# Designing a Minibinder Against a Putative Bacterial Acetyltransferase

The target is a putative acetyltransferase from Bacteria, and the binder is an 83-residue minibinder.

Target sequence: MSKDTIVIREIRPEDNAQLEAVIRACFHEFKIPLKGTAYEDPETKQMYESYQNENDIYYVIESNGEILGGAGVKPLRDFDGNICELQKMYFSPKVRGKGIGKQLFETCLNVAKELGFEKCYLESAPQLKAAIHIYESFGFTHLKRSLGNTGHSSCSVWMIKAL

Starting binder sequence: MTKAEFREMIREELLKVIENNGNVPPQTLVLIKKEAKKLGAKFTPALKLRVDELLEEGADDYLENGGDIDLYADKIFDEIMSQ

A model of the two together, with the target as the first chain:
């Protein structure tokens, strides 16, 4: 009998293929434009390798060997202000409505604070309304313009939170 | 912290893995890396994967066989400090 144990853990190299599938399925499910978003990022195929720099971290949600989602943190590119960027926060339908998304988000914020960041920044597509509501519930506020140089030209939701 | 305190911290983290059914908590490797760097160790991605593996192996050995927690704490400490 399999046990319904859901685990949040750091990404491992073997997670890449399943994680890519989850991310791409989310784009198709919500009909998010593919150009100018994370769908085209080279790192989407190599998520483990993409989070191996100093102060990078990526977490996956796993249940019985199945990857059900993830989220990660990096220092905000080209910004002098000790700010991290929360990135690639996506979930399989199988884990929605169970509170695991909020747990993962809280895990990322706690680790960002432990790593010494003073603020957390994120960009999102406006179609990702459930994620945006989670961000608001954790105290993120909207900005009128982007910060740093993230390369996601189709993301028009910019938010920030003090850690 | 001192090296002795760091070795004890590793043992405490291994106990948390045991209490978490053998799953490494999400903050554990971040905390170990932070202290290892303060002590001068180079905490590479390869070392992180090795420490992750040893934490799970040590917890599994304890849970399945009543294994020696201090043996694995020493293994993890030695792996880190040899860097």
């Amino acid at each position: 009998m399999s046990k319904d144990t859901i685990v949040i853990r750091e990404i491992r190299p073997e997670d890449n293929a399943q994680l890519e599938a989850v991310i791409r399925a989310c784009f198709h499910e919500f009909k998010i434009p593919l150009k100018g978003t994370a769908y085209e990022d080279p790192e989407t195929k190599q998520m483990y390798e993409s989070y191996q720099n100093e102060n990078d971290i990526y977490y996956v949600i796993e249940s019985n060997g199945e990857i059900l989602g993830g989220a990660g943190v990096k220092p905000l590119r080209d910004f002098d202000g000790n700010i991290c960027e929360l990135q690639k926060m996506y979930f399989s339908p199988k884990v929605r409505g169970k509170g695991i998304g909020k747990q993962l988000f809280e895990t990322c914020l706690n680790v960002a604070k432990e790593l010494g960041f003073e603020k957390c920044y994120l960009e999102s597509a406006p179609q990702l309304k459930a994620a945006i509501h989670i961000y608001e519930s954790f105290g993120f506020t909207h900005l009128k313009r982007s910060l740093g140089n993230t390369g996601h030209s189709s993301c028009s939701v910019w938010m920030i939170k003090a850690l | 912290m001192t090296k002795a305190e760091f070795r004890e911290m590793i043992r405490e983290e291994l106990l948390k893995v045991i209490e978490n059914n053998g799953n490494v908590p999400p903050q554990t490797l971040v905390l170990i890396k932070k202290e290892a760097k303060k002590l001068g160790a180079k905490f590479t991605p390869a070392l992180k994967l090795r420490v992750d593996e040893l934490l799970e192996e040590g917890a599994d050995d304890y849970l399945e066989n009543g294994g020696d927690i201090d043996l694995y704490a020493d293994k993890i400490f030695d792996e880190i400090m040899s860097q």

The structures described here are computed, not measured, and each effect on binding is likewise a computational judgment, drawn from how a structure prediction model scored the interface.

## Helix 3 at R12 and Helix 2 at E114

Step 1 made the edit D52E on helix 3 of the binder, with the starting design as the baseline. It was predicted to be damaging, so D52 stayed. D52 formed a salt bridge with the target's R12, and E52 formed one too. Glutamate carries the same negative charge on a side chain one carbon longer. Two neighboring contacts disappeared, however: binder V30 no longer rested against target L115, and binder L49 no longer touched target Y48. The longer side chain may have fitted less well beside its neighbors, since the charge itself was unchanged.

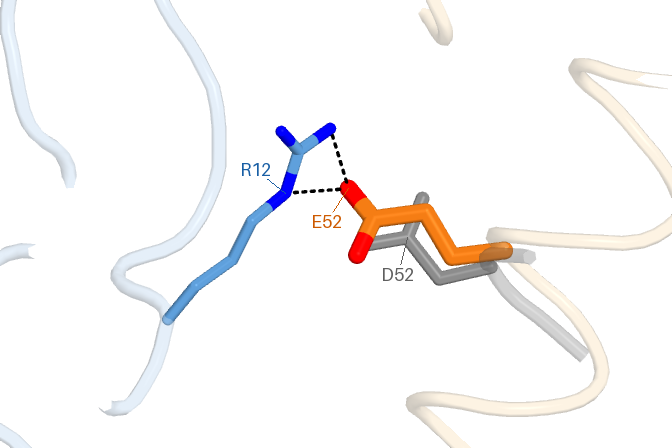
Close-up of D52E, with the old side chain in gray, the new one in orange and the target's R12 in blue. Only one of the repeated predictions is pictured each time, with dashes for its possible hydrogen bonds; the description keeps to bonds found in a majority of the models.

Step 2 turned to helix 2 of the binder with the edit L31H. This was predicted to be damaging, and the baseline kept L31. The leucine had lain against the target's E114. Histidine stayed against E114 and added a hydrogen bond to it, yet the model no longer showed binder V30 against target L115 or the salt bridge between binder K34 and E114. One inference is that this position favors a nonpolar side chain, and that a new polar contact did not make up for losing it.

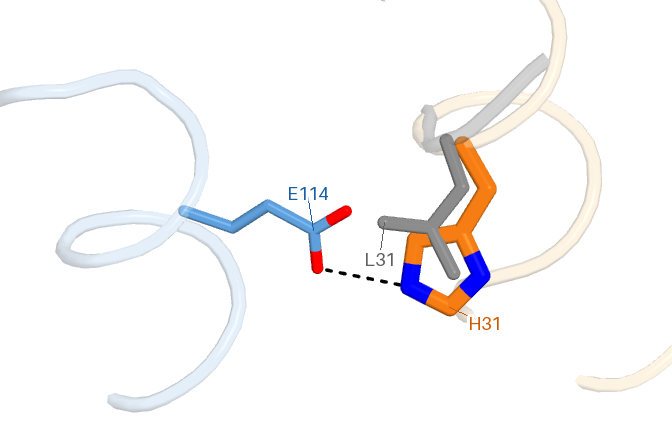
Close-up of L31H beside the target's E114.

Step 3 made the edit L49A on helix 3 of the binder. It was predicted to be severely damaging, and L49 remained in the baseline. L49 had filled space against two target residues, P13 and Y48. Alanine is also nonpolar but much smaller, and the model placed no dependable contact for it with either one. The likely reason is lost size: alanine has too little side chain to cover the surface that leucine covered.

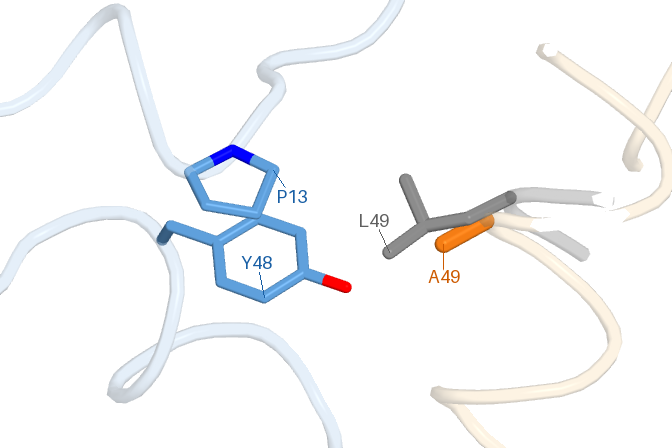
Close-up of L49A beside the target's P13 and Y48.

Step 4 returned to position 31 on helix 2 with the edit L31R. The change was predicted to be damaging, so L31 was retained again. Arginine formed a salt bridge with the target's E114, where leucine had made a nonpolar contact. At the same time, binder K34 gave up its own salt bridge with E114. The new charge pair therefore seems to have replaced an existing one instead of adding to it, at the cost of the leucine's packing.

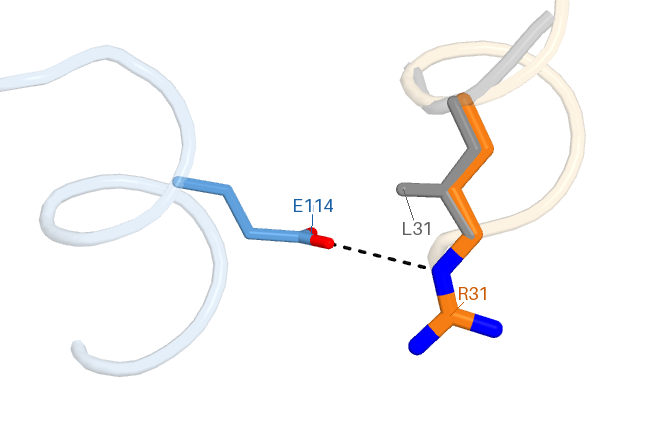
Close-up of L31R beside the target's E114.

Step 5 revisited position 52 on helix 3 with the edit D52I. It was predicted to be damaging, and D52 stayed in the baseline. The salt bridge from D52 to the target's R12 was gone, and isoleucine made only glancing contact with that arginine. Binder L29 also lost its contact with target E10. Isoleucine has no charge to pair with R12, which probably accounts for at least part of the decline.

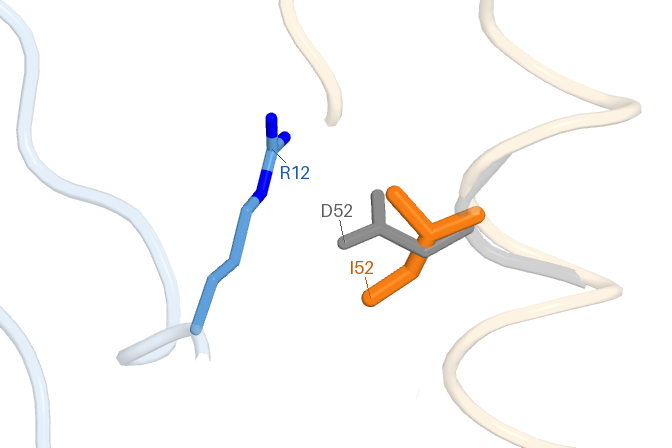
Close-up of D52I beside the target's R12.

## The Start of Helix 2, the Loop Before It, and Position 49

Step 6 made the edit Q27F at the start of the binder's helix 2. It was predicted to be advantageous, and the baseline now carried F27. Q27 had made no lasting contact with the target. Phenylalanine settled against three target residues, T107, N110 and V111, while binder V30 lost its contact with target L115. A large aromatic side chain can bury more surface than a glutamine that was reaching nothing, which plausibly explains the gain.

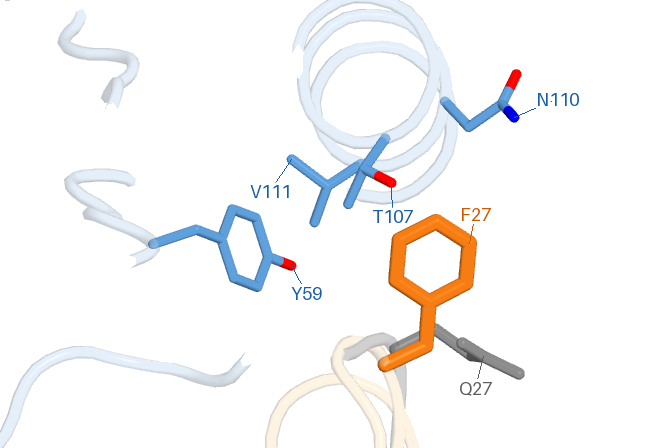
Close-up of Q27F beside the target's Y59, T107, N110 and V111.

Step 7 went back to position 49 on helix 3 with the edit L49V, now tested alongside F27. It was predicted to be severely damaging, and L49 was kept. Valine held on to the target's P13 but not to Y48, which leucine had also reached. Binder F27 lost its contact with target T107 as well. Valine is nonpolar but shorter than leucine, so the result suggests that side-chain length matters here along with nonpolar character.

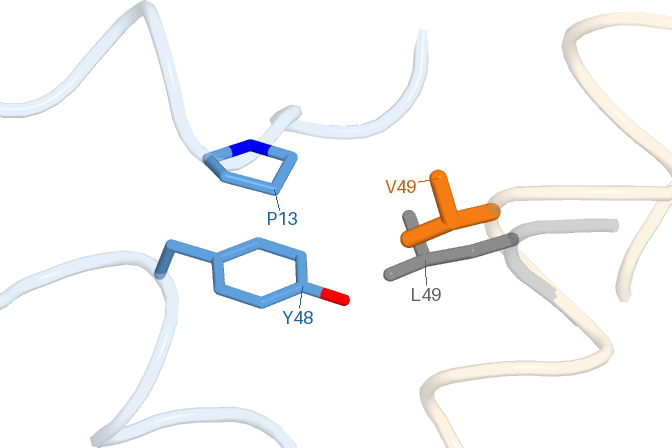
Close-up of L49V beside the target's P13 and Y48.

Step 8 made the edit V24I in the binder loop that precedes helix 2. It was predicted to be tolerated, with no meaningful change, and the baseline kept V24. Both valine and isoleucine only grazed the target's I8, R9 and R12. Binder F27 lost its contact with target T107 in this model, without a matching drop in the prediction. The two side chains are both nonpolar and differ little in size, which fits so small an effect.

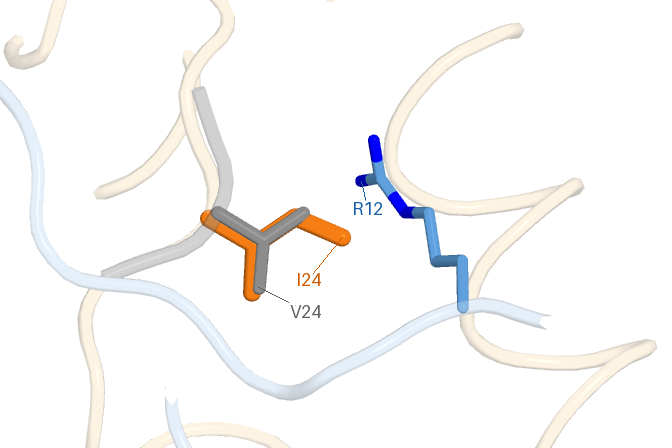
Close-up of V24I beside the target's R12.

Step 9 made the edit F27S at the start of helix 2. It was predicted to be damaging, so F27 remained. The phenylalanine's contacts with the target's T107, N110 and V111 all vanished, and serine made no lasting contact in their place. Serine is small and polar, and it probably could not cover the surface that the aromatic ring had covered.

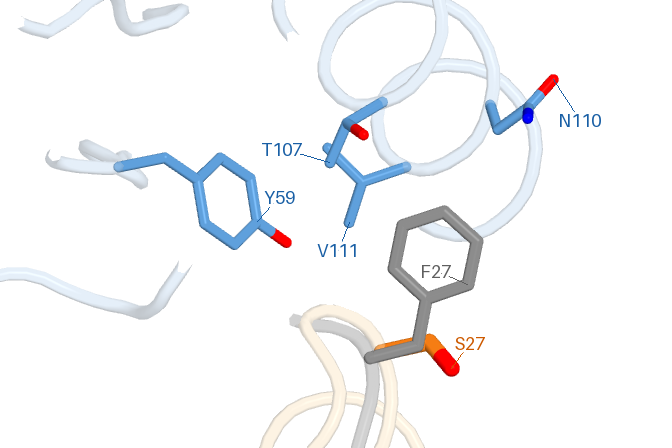
Close-up of F27S beside the target's Y59, T107, N110 and V111.

Step 10 made the edit P26S in the loop, right next to F27. It was predicted to be damaging, and P26 stayed in the baseline. Serine still lay against the target's I8 and Y59, and the binder's backbone at this position kept its hydrogen bond to Y59. What went missing was contact with target T107, both from position 26 and from binder F27. Serine offers less nonpolar surface than proline, which may be why the fit around T107 loosened.

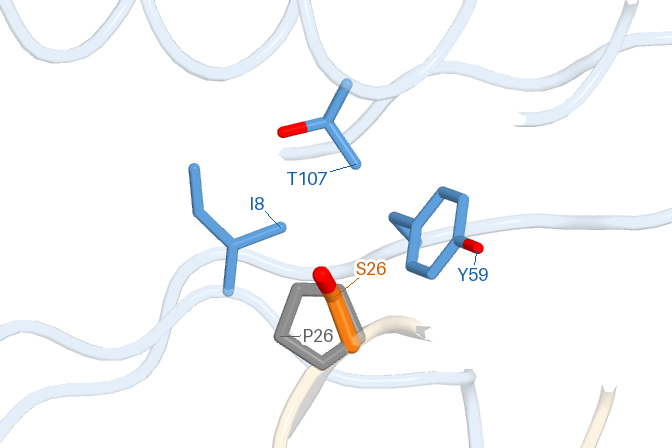
Close-up of P26S beside the target's I8, Y59 and T107.

## Position 56 and the Lysines of Helix 2

Step 11 made the edit E56R on helix 3 of the binder. It was predicted to be advantageous, and R56 joined F27 in the baseline. E56 had formed a salt bridge with the target's R12. Arginine gave that up and lay against R12 instead, even though both side chains are positively charged. Simple charge pairing would have favored glutamate, so the listed contacts do not explain the gain. They show only that a salt bridge from position 56 was not essential, while binder D52 still paired with R12.

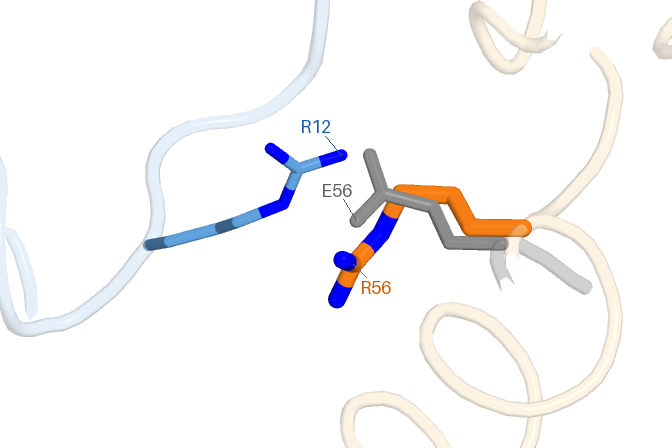
Close-up of E56R beside the target's R12.

Step 12 made the edit A73V on helix 4 of the binder. It was predicted to be tolerated, leaving the outlook about the same, and the baseline kept A73. Neither alanine nor valine made lasting contact with the target. With no contact before or after, a modest increase in nonpolar bulk had little means of affecting the interface directly.

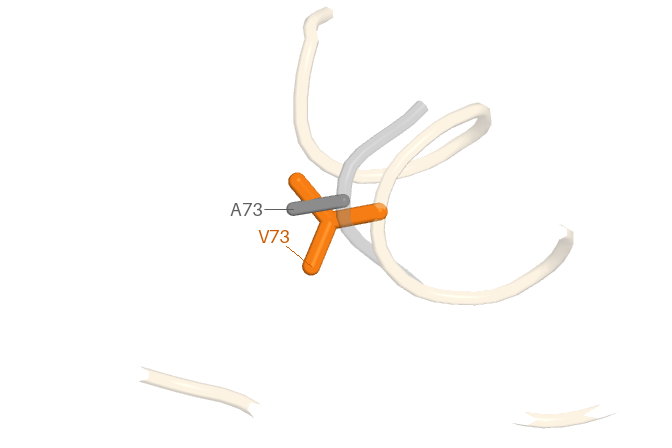
Close-up of A73V, where no target residue lies close enough to be drawn.

Step 13 made the edit K33E on helix 2. It was predicted to be severely damaging, and K33 was retained. The lysine had formed a salt bridge with the target's E54. Glutamate made no lasting contact, and binder K37 lost its own salt bridge with E54. Swapping a positive charge for a negative one beside an acidic residue probably turned attraction into repulsion.

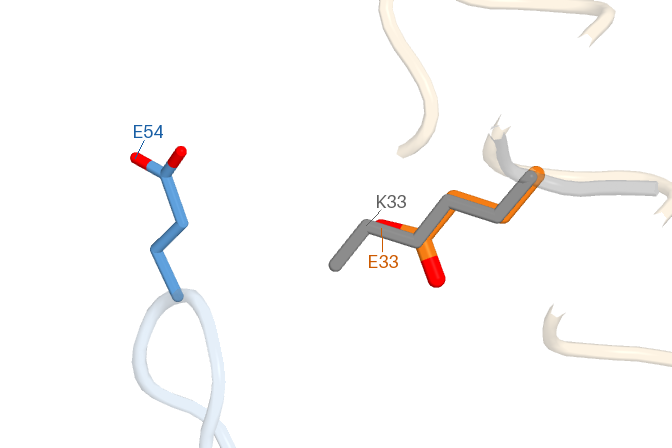
Close-up of K33E beside the target's E54.

Step 14 made the edit K34L, one residue further along helix 2. It was predicted to be tolerated, about level with the baseline, which kept K34. The lysine had formed a salt bridge with the target's E114, and its side chain had also made a hydrogen bond to that residue's backbone. Leucine only brushed against E114, and the salt bridge between binder K33 and target E54 disappeared too. The contacts alone would suggest a loss, so they do not explain why the prediction held level.

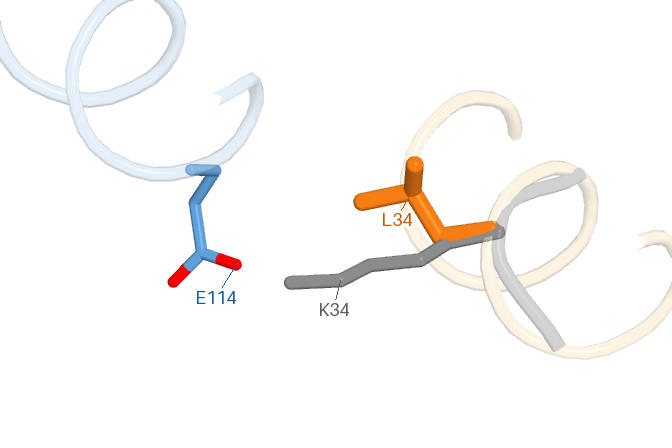
Close-up of K34L beside the target's E114.

Step 15 repeated the edit F27S, this time with R56 present. It was predicted to be severely damaging, a larger drop than before, and F27 stayed. As in the earlier test, the contacts with the target's T107, N110 and V111 were lost and serine supplied none. The same inference holds: a small polar side chain cannot replace the aromatic surface. Why the penalty grew is not clear from the contacts.

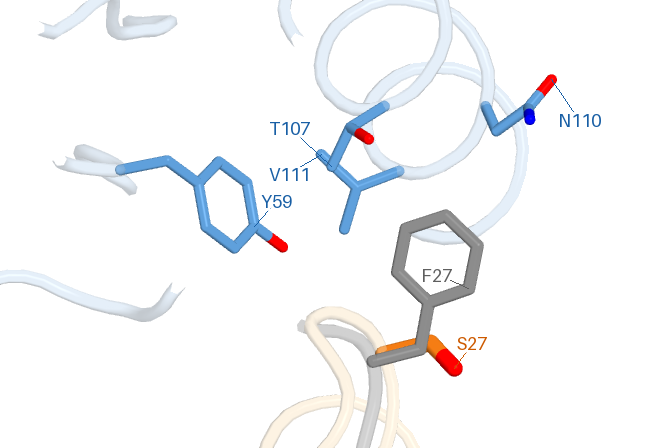
Close-up of F27S, made with R56 present, beside the target's Y59, T107, N110 and V111.

Step 16 made the edit R56F on helix 3. It was predicted to be severely damaging, and R56 remained in the baseline. Arginine had lain against the target's R12, whereas phenylalanine found no lasting contact with the target. An uncharged aromatic side chain apparently could not take over arginine's place here, although a phenylalanine served well at position 27.

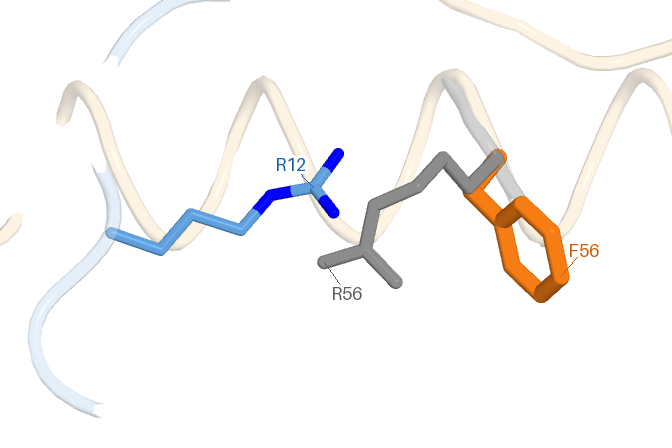
Close-up of R56F beside the target's R12.

Step 17 made the edit K33R on helix 2. It was predicted to be damaging, and the baseline kept K33. Arginine preserved the positive charge, but its side chain made a hydrogen bond to the backbone of the target's E54 in place of lysine's salt bridge. Positive charge alone therefore seems not to be enough, and the exchange of contacts may account for the decline.

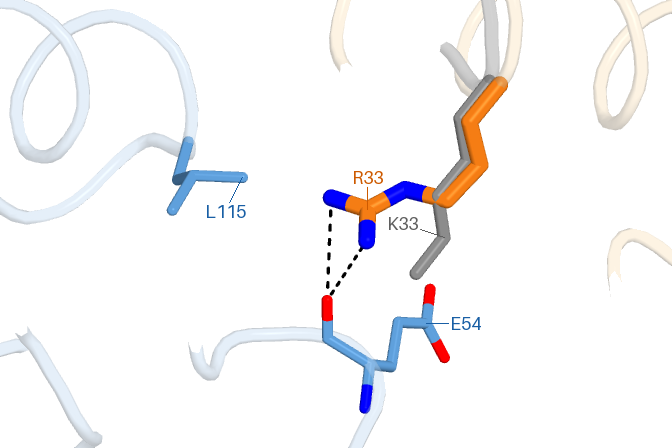
Close-up of K33R beside the target's E54 and L115.

## The Final Interface

The best design carried Q27F + E56R, and it was predicted to be far better than the starting design. Each edit was advantageous in its own step.

Final binder sequence: MTKAEFREMIREELLKVIENNGNVPPFTLVLIKKEAKKLGAKFTPALKLRVDELLREGADDYLENGGDIDLYADKIFDEIMSQ

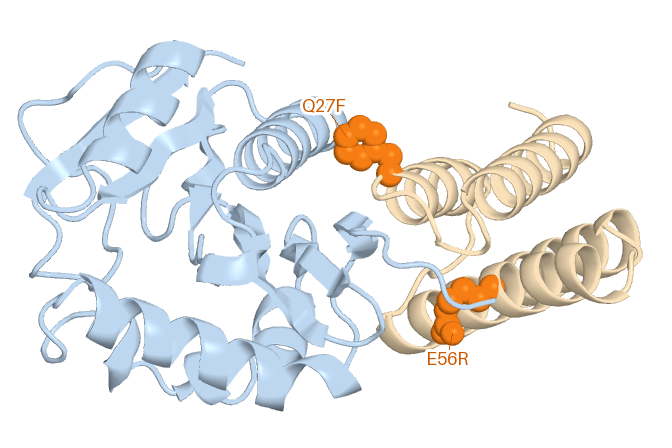
The whole final complex, with the target in pale blue, the binder in pale orange and the side chains that differ from the start as orange spheres.

## What This Target Wants from a Binder

The predictions favor a large aromatic side chain at position 27, against the target's T107, N110 and V111. Serine failed there twice. Beside it, proline is preferred to serine at position 26. Position 49 calls for leucine against P13 and Y48, because both smaller nonpolar residues tested were severely damaging. At position 31, leucine outperformed histidine and arginine, even though each formed a polar contact with E114.

Charge needs more care. Position 52 favors aspartate facing R12: isoleucine lost the salt bridge, and glutamate kept it but still fared worse. Position 33 favors lysine near E54, with glutamate much worse and arginine also damaging. Position 34 tolerated leucine, so its pairing with E114 looks dispensable. Arginine is favored at position 56 over glutamate and phenylalanine, for reasons the contacts leave open.

Positions 24 and 73 accepted slightly larger nonpolar residues without benefit. The predictions advise against shrinking the nonpolar contacts at 27 and 49, putting a negative charge at 33, or assuming that a new polar contact will repay the packing it displaces.